Mutating a minibinder against a helix-turn-helix protein

The target is a helix-turn-helix domain-containing protein from Sphingobacteriaceae.

Target sequence, possibly one domain of the protein: MSVEIITKEDLMQFKSKLLTEISKLIKPSEHQGSRQWLKSAEVRKLLNISPGTLQNLRINGTLRYTKIGGTMYYKSSDINSLLEGGNHA

Starting binder sequence: SMIAAMIAILERRRRRLEARASRVRRRIVALERRRQTPRNRRRLLRLELRHEYIEDAQADVEDALSILLGGGSGIAGRARYRARAAQQ

Predicted complex (target, then binder):
Amino acid sequence: MSVEIITKEDLMQFKSKLLTEISKLIKPSEHQGSRQWLKSAEVRKLLNISPGTLQNLRINGTLRYTKIGGTMYYKSSDINSLLEGGNHA
Amino acid sequence: SMIAAMIAILERRRRRLEARASRVRRRIVALERRRQTPRNRRRLLRLELRHEYIEDAQADVEDALSILLGGGSGIAGRARYRARAAQQ
């Protein structure tokens, strides 16, 4: 039976890493597009469009997507390109 | 209280919406495995659209719960609520 000694520095490092991982989950940068993949609801909010409009964008090829398990995912870079095209980057 | 009753109603609606969304996703997956005739493609498009409307309703419920559970201007409350919901 061994005893593991946890130093104050070990606890501080664990706390820092835990807070970093929690920050990624909370995603305060969700407004920054740092997430690589977005779901349909997030895309509709970013583009301010209806479900029908998003379906048309998928059908006509304007917006690429990937299906996994009946859920659709979109690259954030593709969404940003649409937004920048409207705003002239 | 009035607020607690509203939260309970919204939580029940959240559960019903998730159950419905899950059933629609299963139908989408099953239909995608079938031969893709024009009829099956039309059915798939309708199911996908239905799923997206359910997602909008889910978002509305989560926004309402975030306000009621987070209080005030609670960015921290909304973050705490969203983290808990993501774990479910």
């Amino acid at each position: 039976m061994s005893v593991e000694i946890i130093t104050k520095e070990d606890l501080m490092q664990f706390k820092s890493k835990l807070l970093t991982e929690i920050s990624k989950l909370i995603k305060p940068s969700e407004h920054q597009g740092s997430r690589q993949w977005l779901k349909s609801a997030e895309v509709r909010k970013l583009l301010n469009i209806s479900p029908g409009t998003l379906q048309n964008l998928r059908i006509n090829g304007t917006l690429r997507y990937t299906k996994i398990g009946g859920t659709m995912y979109y690259k954030s870079s593709d969404i940003n390109s649409l937004l920048e095209g409207g705003n002239h980057a | 209280s009035m607020i607690a009753a509203m939260i309970a109603i919204l939580e029940r609606r959240r559960r019903r919406l998730e159950a419905r969304a899950s059933r629609v996703r299963r139908r989408i997956v099953a239909l995608e495995r079938r031969r893709q005739t024009p009829r099956n493609r039309r059915r798939l498009l309708r199911l996908e659209l239905r799923h997206e409307y359910i997602e909008d309703a889910q978002a509305d419920v989560e926004d309402a719960l975030s306000i009621l559970l987070g209080g005030g201007s609670g960015i921290a409350g909304r973050a705490r609520y969203r983290a808990r919901a993501a774990q479910q």

All structures and effects on binding here are computed predictions, not measurements.

Round 1. Q: What does E32Q + L49D, spanning helices 1 and 2, do to the starting binder? A: The predicted effect is strongly negative, and the binder can no longer be placed reliably. Originally, E32 forms a salt bridge with target K67 and L49 rests against target P51. Neutralizing the first and charging the second could each be costly. The starting design remains the running best.

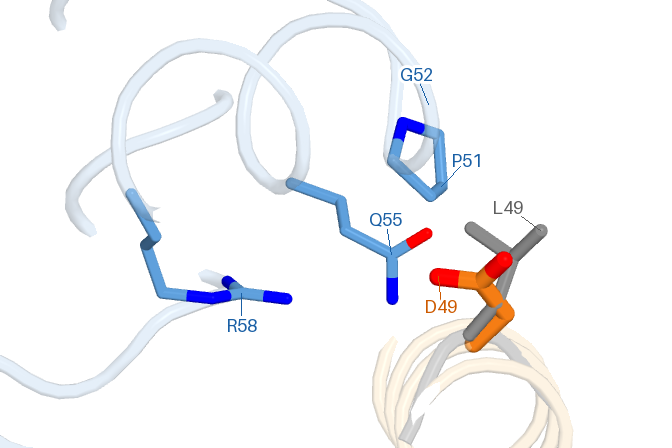
L49D laid onto the earlier pose, with the old side chain gray, the new one orange and target P51, G52, Q55 and R58 blue. Only one of the repeated predictions is pictured each time, with dashes for its possible hydrogen bonds; the text follows the consensus of the predictions, so the two can differ.

Round 2. Q: How does L44W + E48Q in helix 2 fare? A: It comes out behind in the prediction, with an uncertain binding mode. Beforehand, L44 only grazes target K67, while E48 pairs with that lysine and lies against target M72. Glutamine cannot keep the salt bridge, though the bulky tryptophan may share the blame.

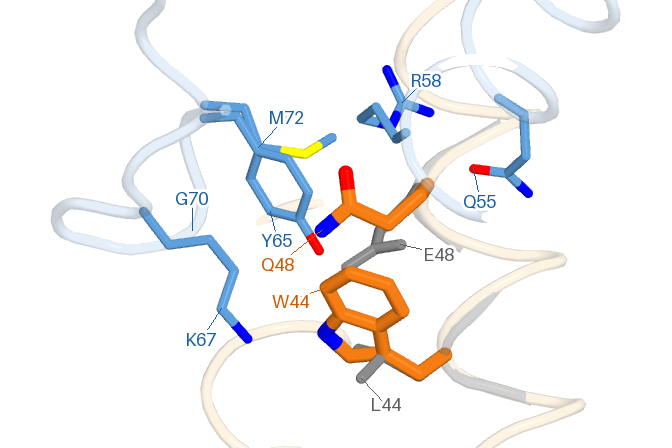
L44W + E48Q near target Q55, R58, K67 and M72.

Round 3. Q: What follows from D56S + Q58E, also in helix 2? A: The pair is predicted to be beneficial and becomes the running best. Position 56 trades a salt bridge with target R44 for a hydrogen bond, and binder E55 also loses its bridge to that arginine. Position 58 has no lasting target contact in either form. A small neutral side chain may suit this spot beside R44, but neither mutation is tested alone.

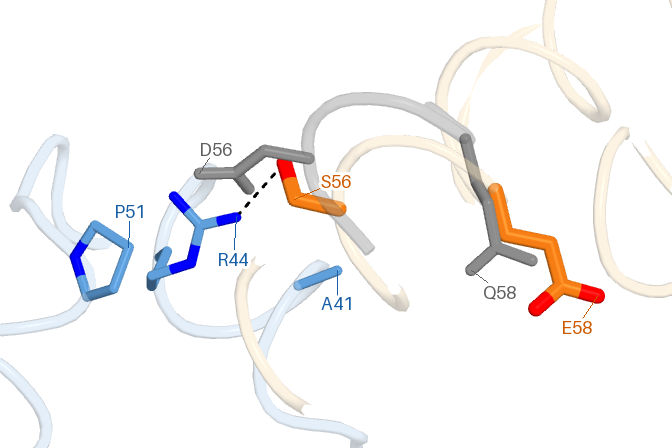
D56S + Q58E with target A41, R44 and P51.

Round 4. Q: What happens with E52Q + A76K, in helices 2 and 3? A: This is predicted to be severely damaging, and no dependable complex emerges. In the running best, E52 touches target S40 and forms a salt bridge with target R58, whereas A76 has no regular partner. The missing charge at 52 is therefore the likelier cause.

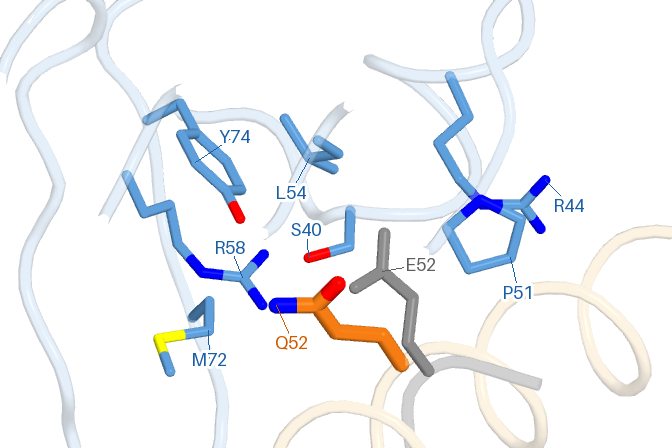
E52Q overlaid on the earlier pose, among target S40, R44, P51 and R58.

Round 5. Q: How does M6I + Y53E + D60E, in helices 1 and 2, compare with the running best? A: It falls far behind in the prediction. The Y53 ring packs against target P51 and D60 pairs with target K45, but neither glutamate holds a contact. Position 6 stays out of the interface, so the helix 2 losses probably matter most.

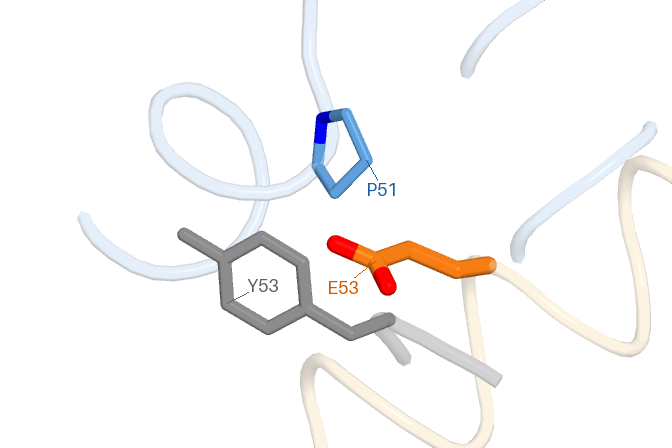
Y53E beside target P51.

Round 6. Q: What does shortening a helix 2 acid through E52D do? A: The predicted effect is positive, making this the running best. Aspartate keeps the salt bridge with target R58 and hydrogen-bonds to target S40, which glutamate merely leaned on. Binder E55 now settles against target K39 and hydrogen-bonds to the backbone of target S40 and A41. The shorter acid plausibly lets E55 reach the start of that target helix, where free backbone NH groups welcome a carboxylate.

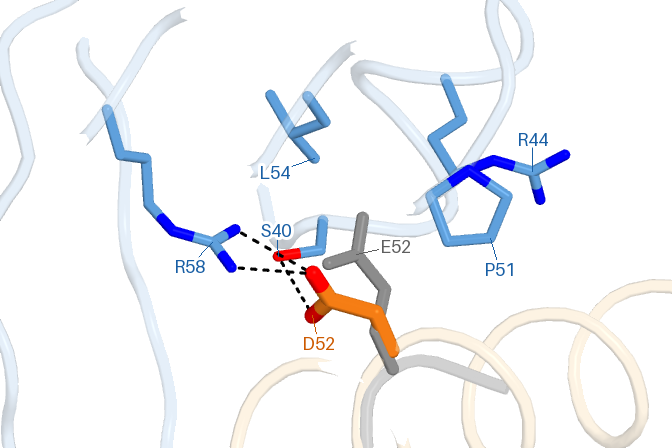
E52D among target S40, R44, P51 and R58.

Round 7. Q: What is the effect of S56L in helix 2? A: It is predicted to be deleterious. Serine's hydrogen bond to target R44 gives way to leucine packing on target P51. Binder D52 gains a salt bridge and a backbone hydrogen bond with R44, but binder E55 lets go of target K39, S40 and A41. The larger side chain may shift the helix out of its favored position.

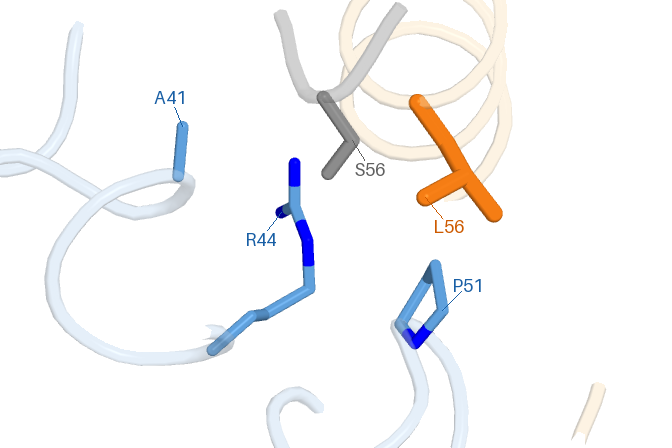
S56L near target A41, R44 and P51.

Round 8. Q: Where does E32W + D52S, in helices 1 and 2, leave the design? A: It lands far behind in the prediction, without a trustworthy placement on the target. E32 had paired with target K67, and D52 with target R58 while hydrogen-bonding to target S40. Removing both acids from this basic surface is a likely explanation, though their shares cannot be separated.

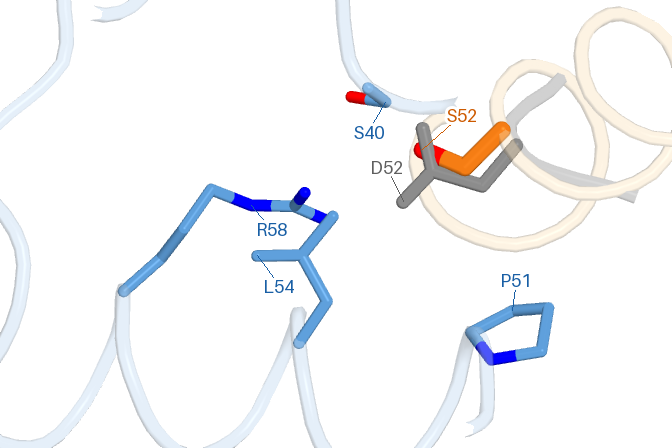
D52S superimposed on the earlier pose, with target S40, P51 and R58.

Round 9. Q: What comes of E55Y + A59F + R82M, in helices 2 and 3? A: The predicted effect is sharply negative. Y55 hydrogen-bonds to target K39 and touches target A41, but lacks glutamate's bonds to the target backbone. F59 covers target A41, E42 and K45, where alanine hardly reached A41, and M82 drops a salt bridge with target E42. Binder R78 also leaves the like-charged K45. Apparently that relief and the added packing cannot replace the lost polar contacts.

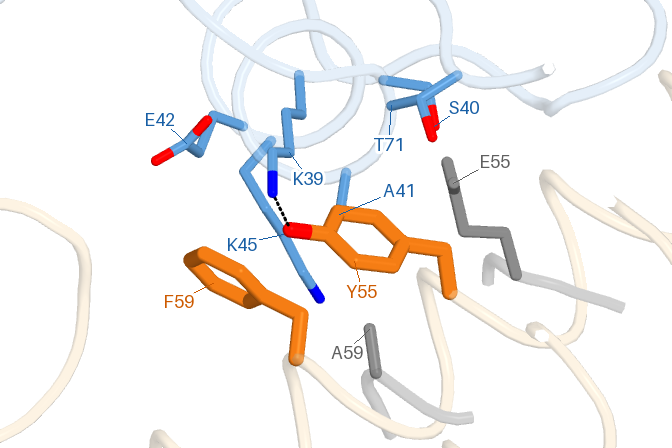
E55Y + A59F with target K39, S40, A41, E42 and K45.

Round 10. Q: How does the binder respond to L49Q alone, in helix 2? A: The mutation is predicted to be highly damaging. Leucine packs against target P51 and Q55, whereas glutamine offers only a hydrogen bond to Q55. Binder R82 also loses its bridge to target E42. This suggests that the proline needs a nonpolar neighbor, consistent with L49D in round 1.

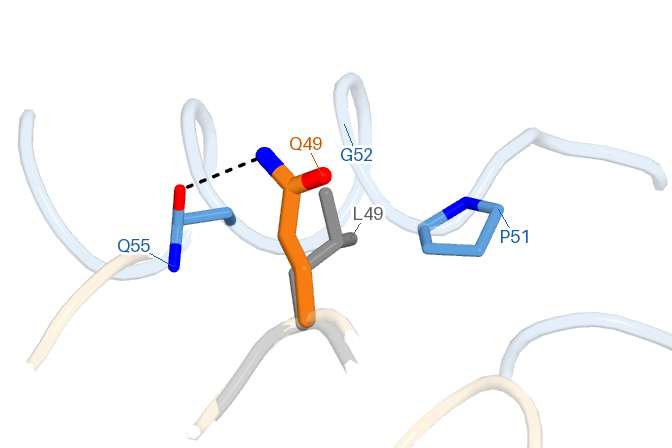
L49Q by target P51, G52 and Q55, with the old binder laid onto the new pose.

Round 11. Q: What about E32M + D52E + R78D, a mutation in each helix? A: The combination is predicted to be strongly deleterious. M32 still touches target K67 but cannot form the salt bridge. E52 keeps target S40 and R58 and adds target R44 and P51, while binder E55 loses its hold on target K39, S40 and A41. D78 removes a positive charge near target K45 without pairing with it. The losses at 32 and 55 seem to outweigh any gains.

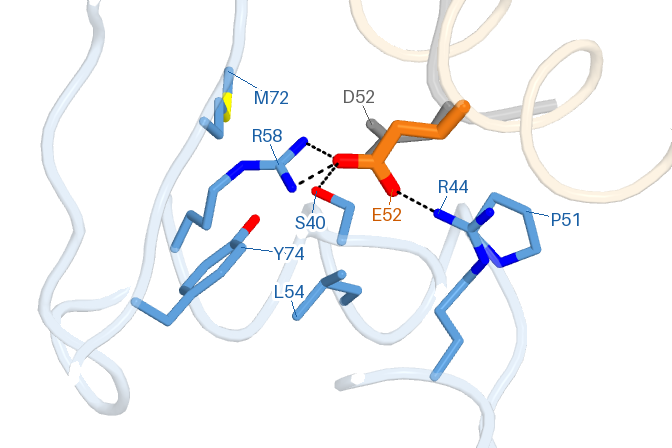
D52E surrounded by target S40, R44, P51 and R58.

Round 12. Q: How does A5I + S56D + S73T, in helix 1, helix 2 and a loop, perform? A: It comes out far behind in the prediction. Positions 5 and 73 have no stable target contact before or after. D56 turns serine's hydrogen bond with target R44 back into a salt bridge, and binder D52 also engages R44. Meanwhile, D52 and E55 lose their hydrogen bonds to target S40, and E55 leaves target K39. Drawing acids toward R44 may compete with better contacts around S40.

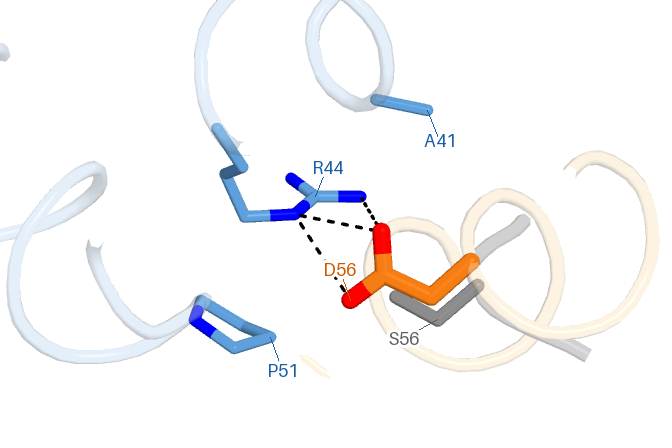
S56D by target A41, R44 and P51, with the old binder fitted onto the new pose.

Round 13. Q: What results from A5L + L31A + E32D, all in helix 1? A: The set is predicted to be advantageous and is carried forward as the running best. D32 keeps the salt bridge with target K67 without glutamate's packing against it. Positions 5 and 31 remain without target partners, and binder R82 loses its bridge to target E42. These contacts do not explain the gain.

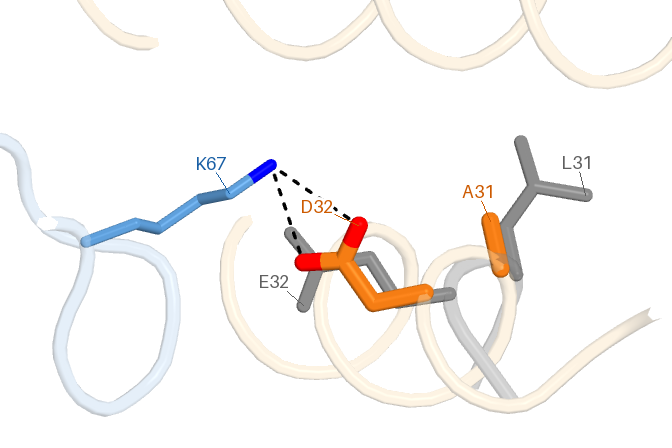
L31A + E32D with target K67.

Round 14. Q: What does V29H + E55I, in helices 1 and 2, bring? A: Its predicted effect is heavily negative, and the binder's position becomes uncertain. V29 had nestled against target G69, where histidine may fit poorly. E55 had packed against target K39 and A41 and bonded to the backbone of target S40 and A41, hydrogen bonds that an isoleucine side chain cannot make. Either mutation could be responsible.

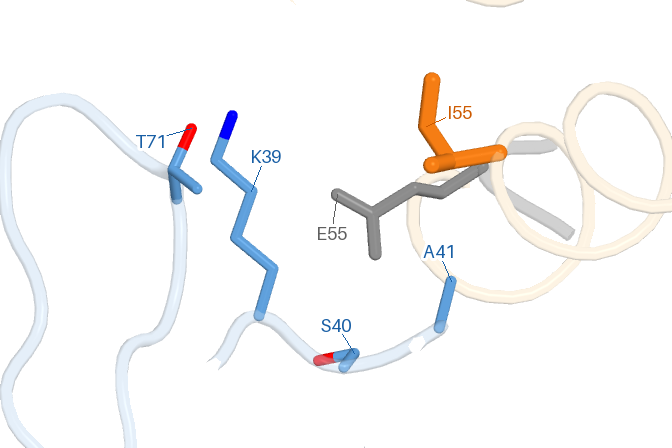
E55I near target K39, S40, A41 and T71.

Round 15. Q: What happens when R35P places proline in a binder loop? A: It is predicted to be neutral, and the running best keeps R35. Neither residue engages the target consistently, and the loop presumably accommodates proline's restricted backbone.

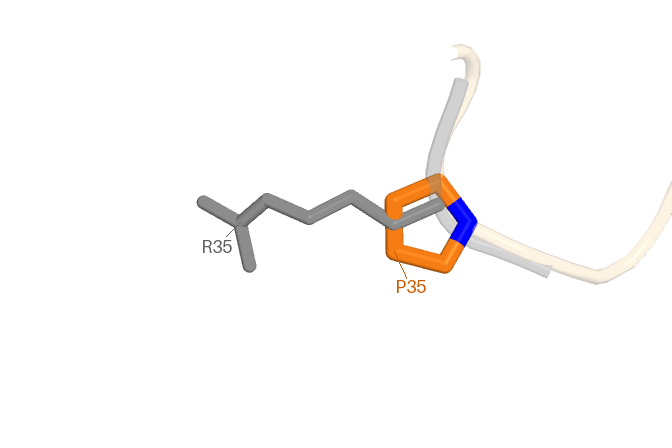
R35P, with no target residue close enough to draw.

Round 16. Q: How does H51N + S73G, in helix 2 and a loop, turn out? A: The predicted effect is negative. H51 brushes target G70 and T71, N51 brushes only G70, and position 73 stays unengaged. Binder R25 gains packing on T71, but binder E55 detaches from target K39, S40 and A41, so the cost may be indirect.

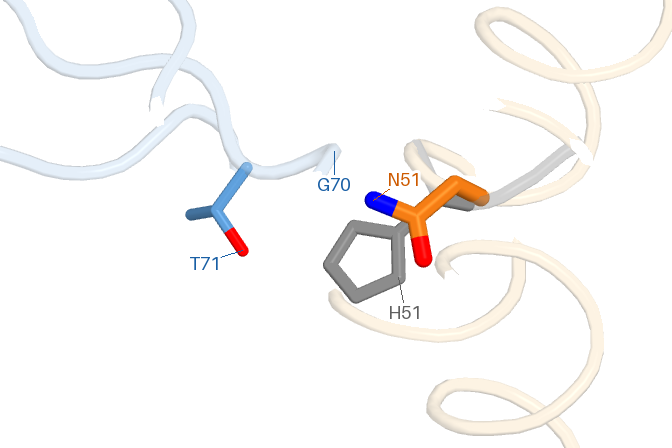
H51N beside target G70 and T71.

Round 17. Q: What is the outcome of D52E + I75A, in helices 2 and 3? A: The pair is predicted to be very damaging. E52 retains target S40 and R58 and adds target R44, while binder E55 again loses its packing on target K39 and its backbone bonds. Alanine also forfeits the contact of I75 with target E42. Both may contribute, and the pattern at 52 agrees with rounds 6 and 11.

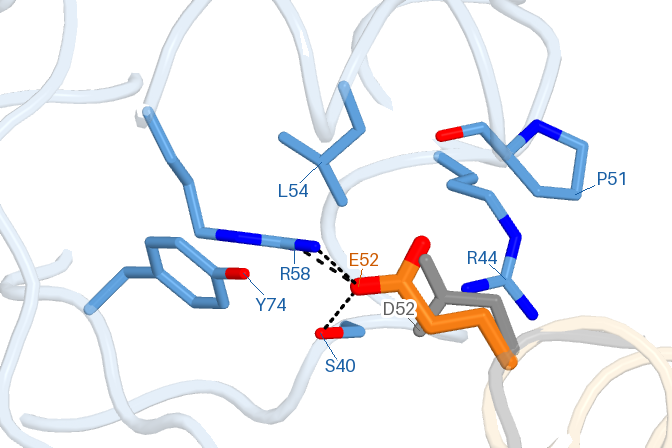
D52E by target S40, R44 and R58, with the old binder overlaid on the new pose.

Round 18. Q: How does R25K + D63N, in helices 1 and 2, compare? A: The prediction puts it far behind. K25 preserves arginine's packing on target G70 and adds a hydrogen bond to target T71, but N63 gives up a salt bridge with target K45. Binder D52 and E55 both lose hydrogen bonds to target S40. The acid at 63 may help seat helix 2, although its role is not isolated.

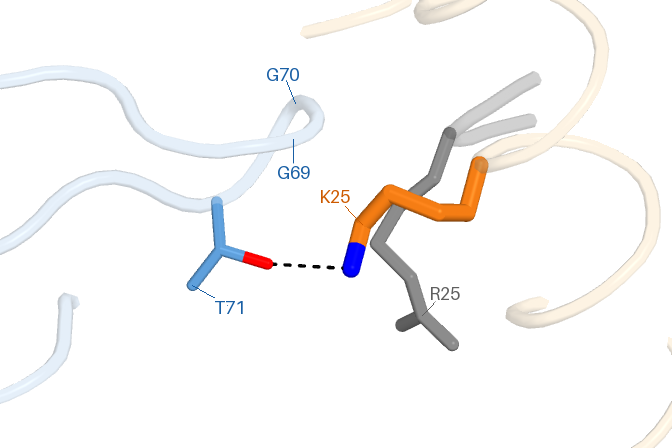
R25K next to target G69, G70 and T71.

Round 19. Q: What does D52S + A59V + I75Q do in helices 2 and 3? A: It is predicted to be severely deleterious. S52 touches target P51 in place of aspartate's bonds to target S40 and R58, and binder E55 loses its bonds to the target backbone. V59 meets target A41 more fully than alanine did, while Q75 scarcely reaches target E42, where isoleucine packed. As in rounds 4 and 8, losing the acid at 52 is a plausible cause.

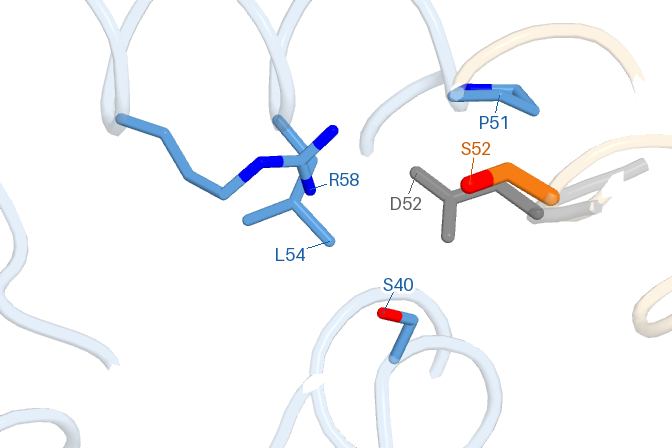
D52S among target S40, P51, L54 and R58.

The overall best is the round 13 design, which carries A5L + L31A + E32D + E52D + D56S + Q58E. It comes out far ahead of the start in the prediction, with a confidently modelled interface.

Final binder sequence: SMIALMIAILERRRRRLEARASRVRRRIVAADRRRQTPRNRRRLLRLELRHDYIESAEADVEDALSILLGGGSGIAGRARYRARAAQQ

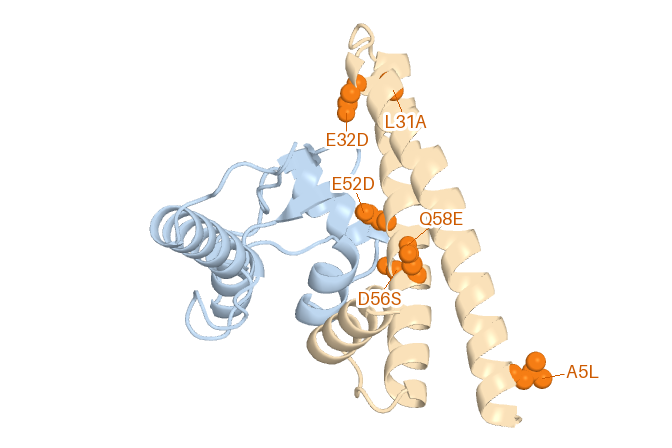
The final complex, with the target pale blue, the binder pale orange and side chains that differ from the start as orange spheres.

The predictions favor a binder whose helix 2 presents carefully placed acids to this basic target. Position 52 does best as aspartate, linking target S40 and R58, alongside glutamate at 55 bonding to the backbone of target S40 and A41. Binder D32 and E48 pair with target K67, and binder D60 and D63 with target K45, although the evidence for these acids comes from combined mutations. Beside target R44, a small polar serine appears to suit position 56.

The favored design also keeps close packing: binder L49 and Y53 on target P51, binder L45 on target Q55 and I59, binder R25, I28 and V29 on the target loop at G69 and G70, and binder I75 on target E42. Of these, the case for a nonpolar residue at 49 is the most direct.

The predictions argue against neutralizing the interface acids, lengthening position 52, making 49 polar, or putting leucine or aspartate at 56. Extra salt bridges to target R44 and added hydrophobic bulk repeatedly accompany worse predicted binding when they come at the expense of binder E55's hold on the target backbone.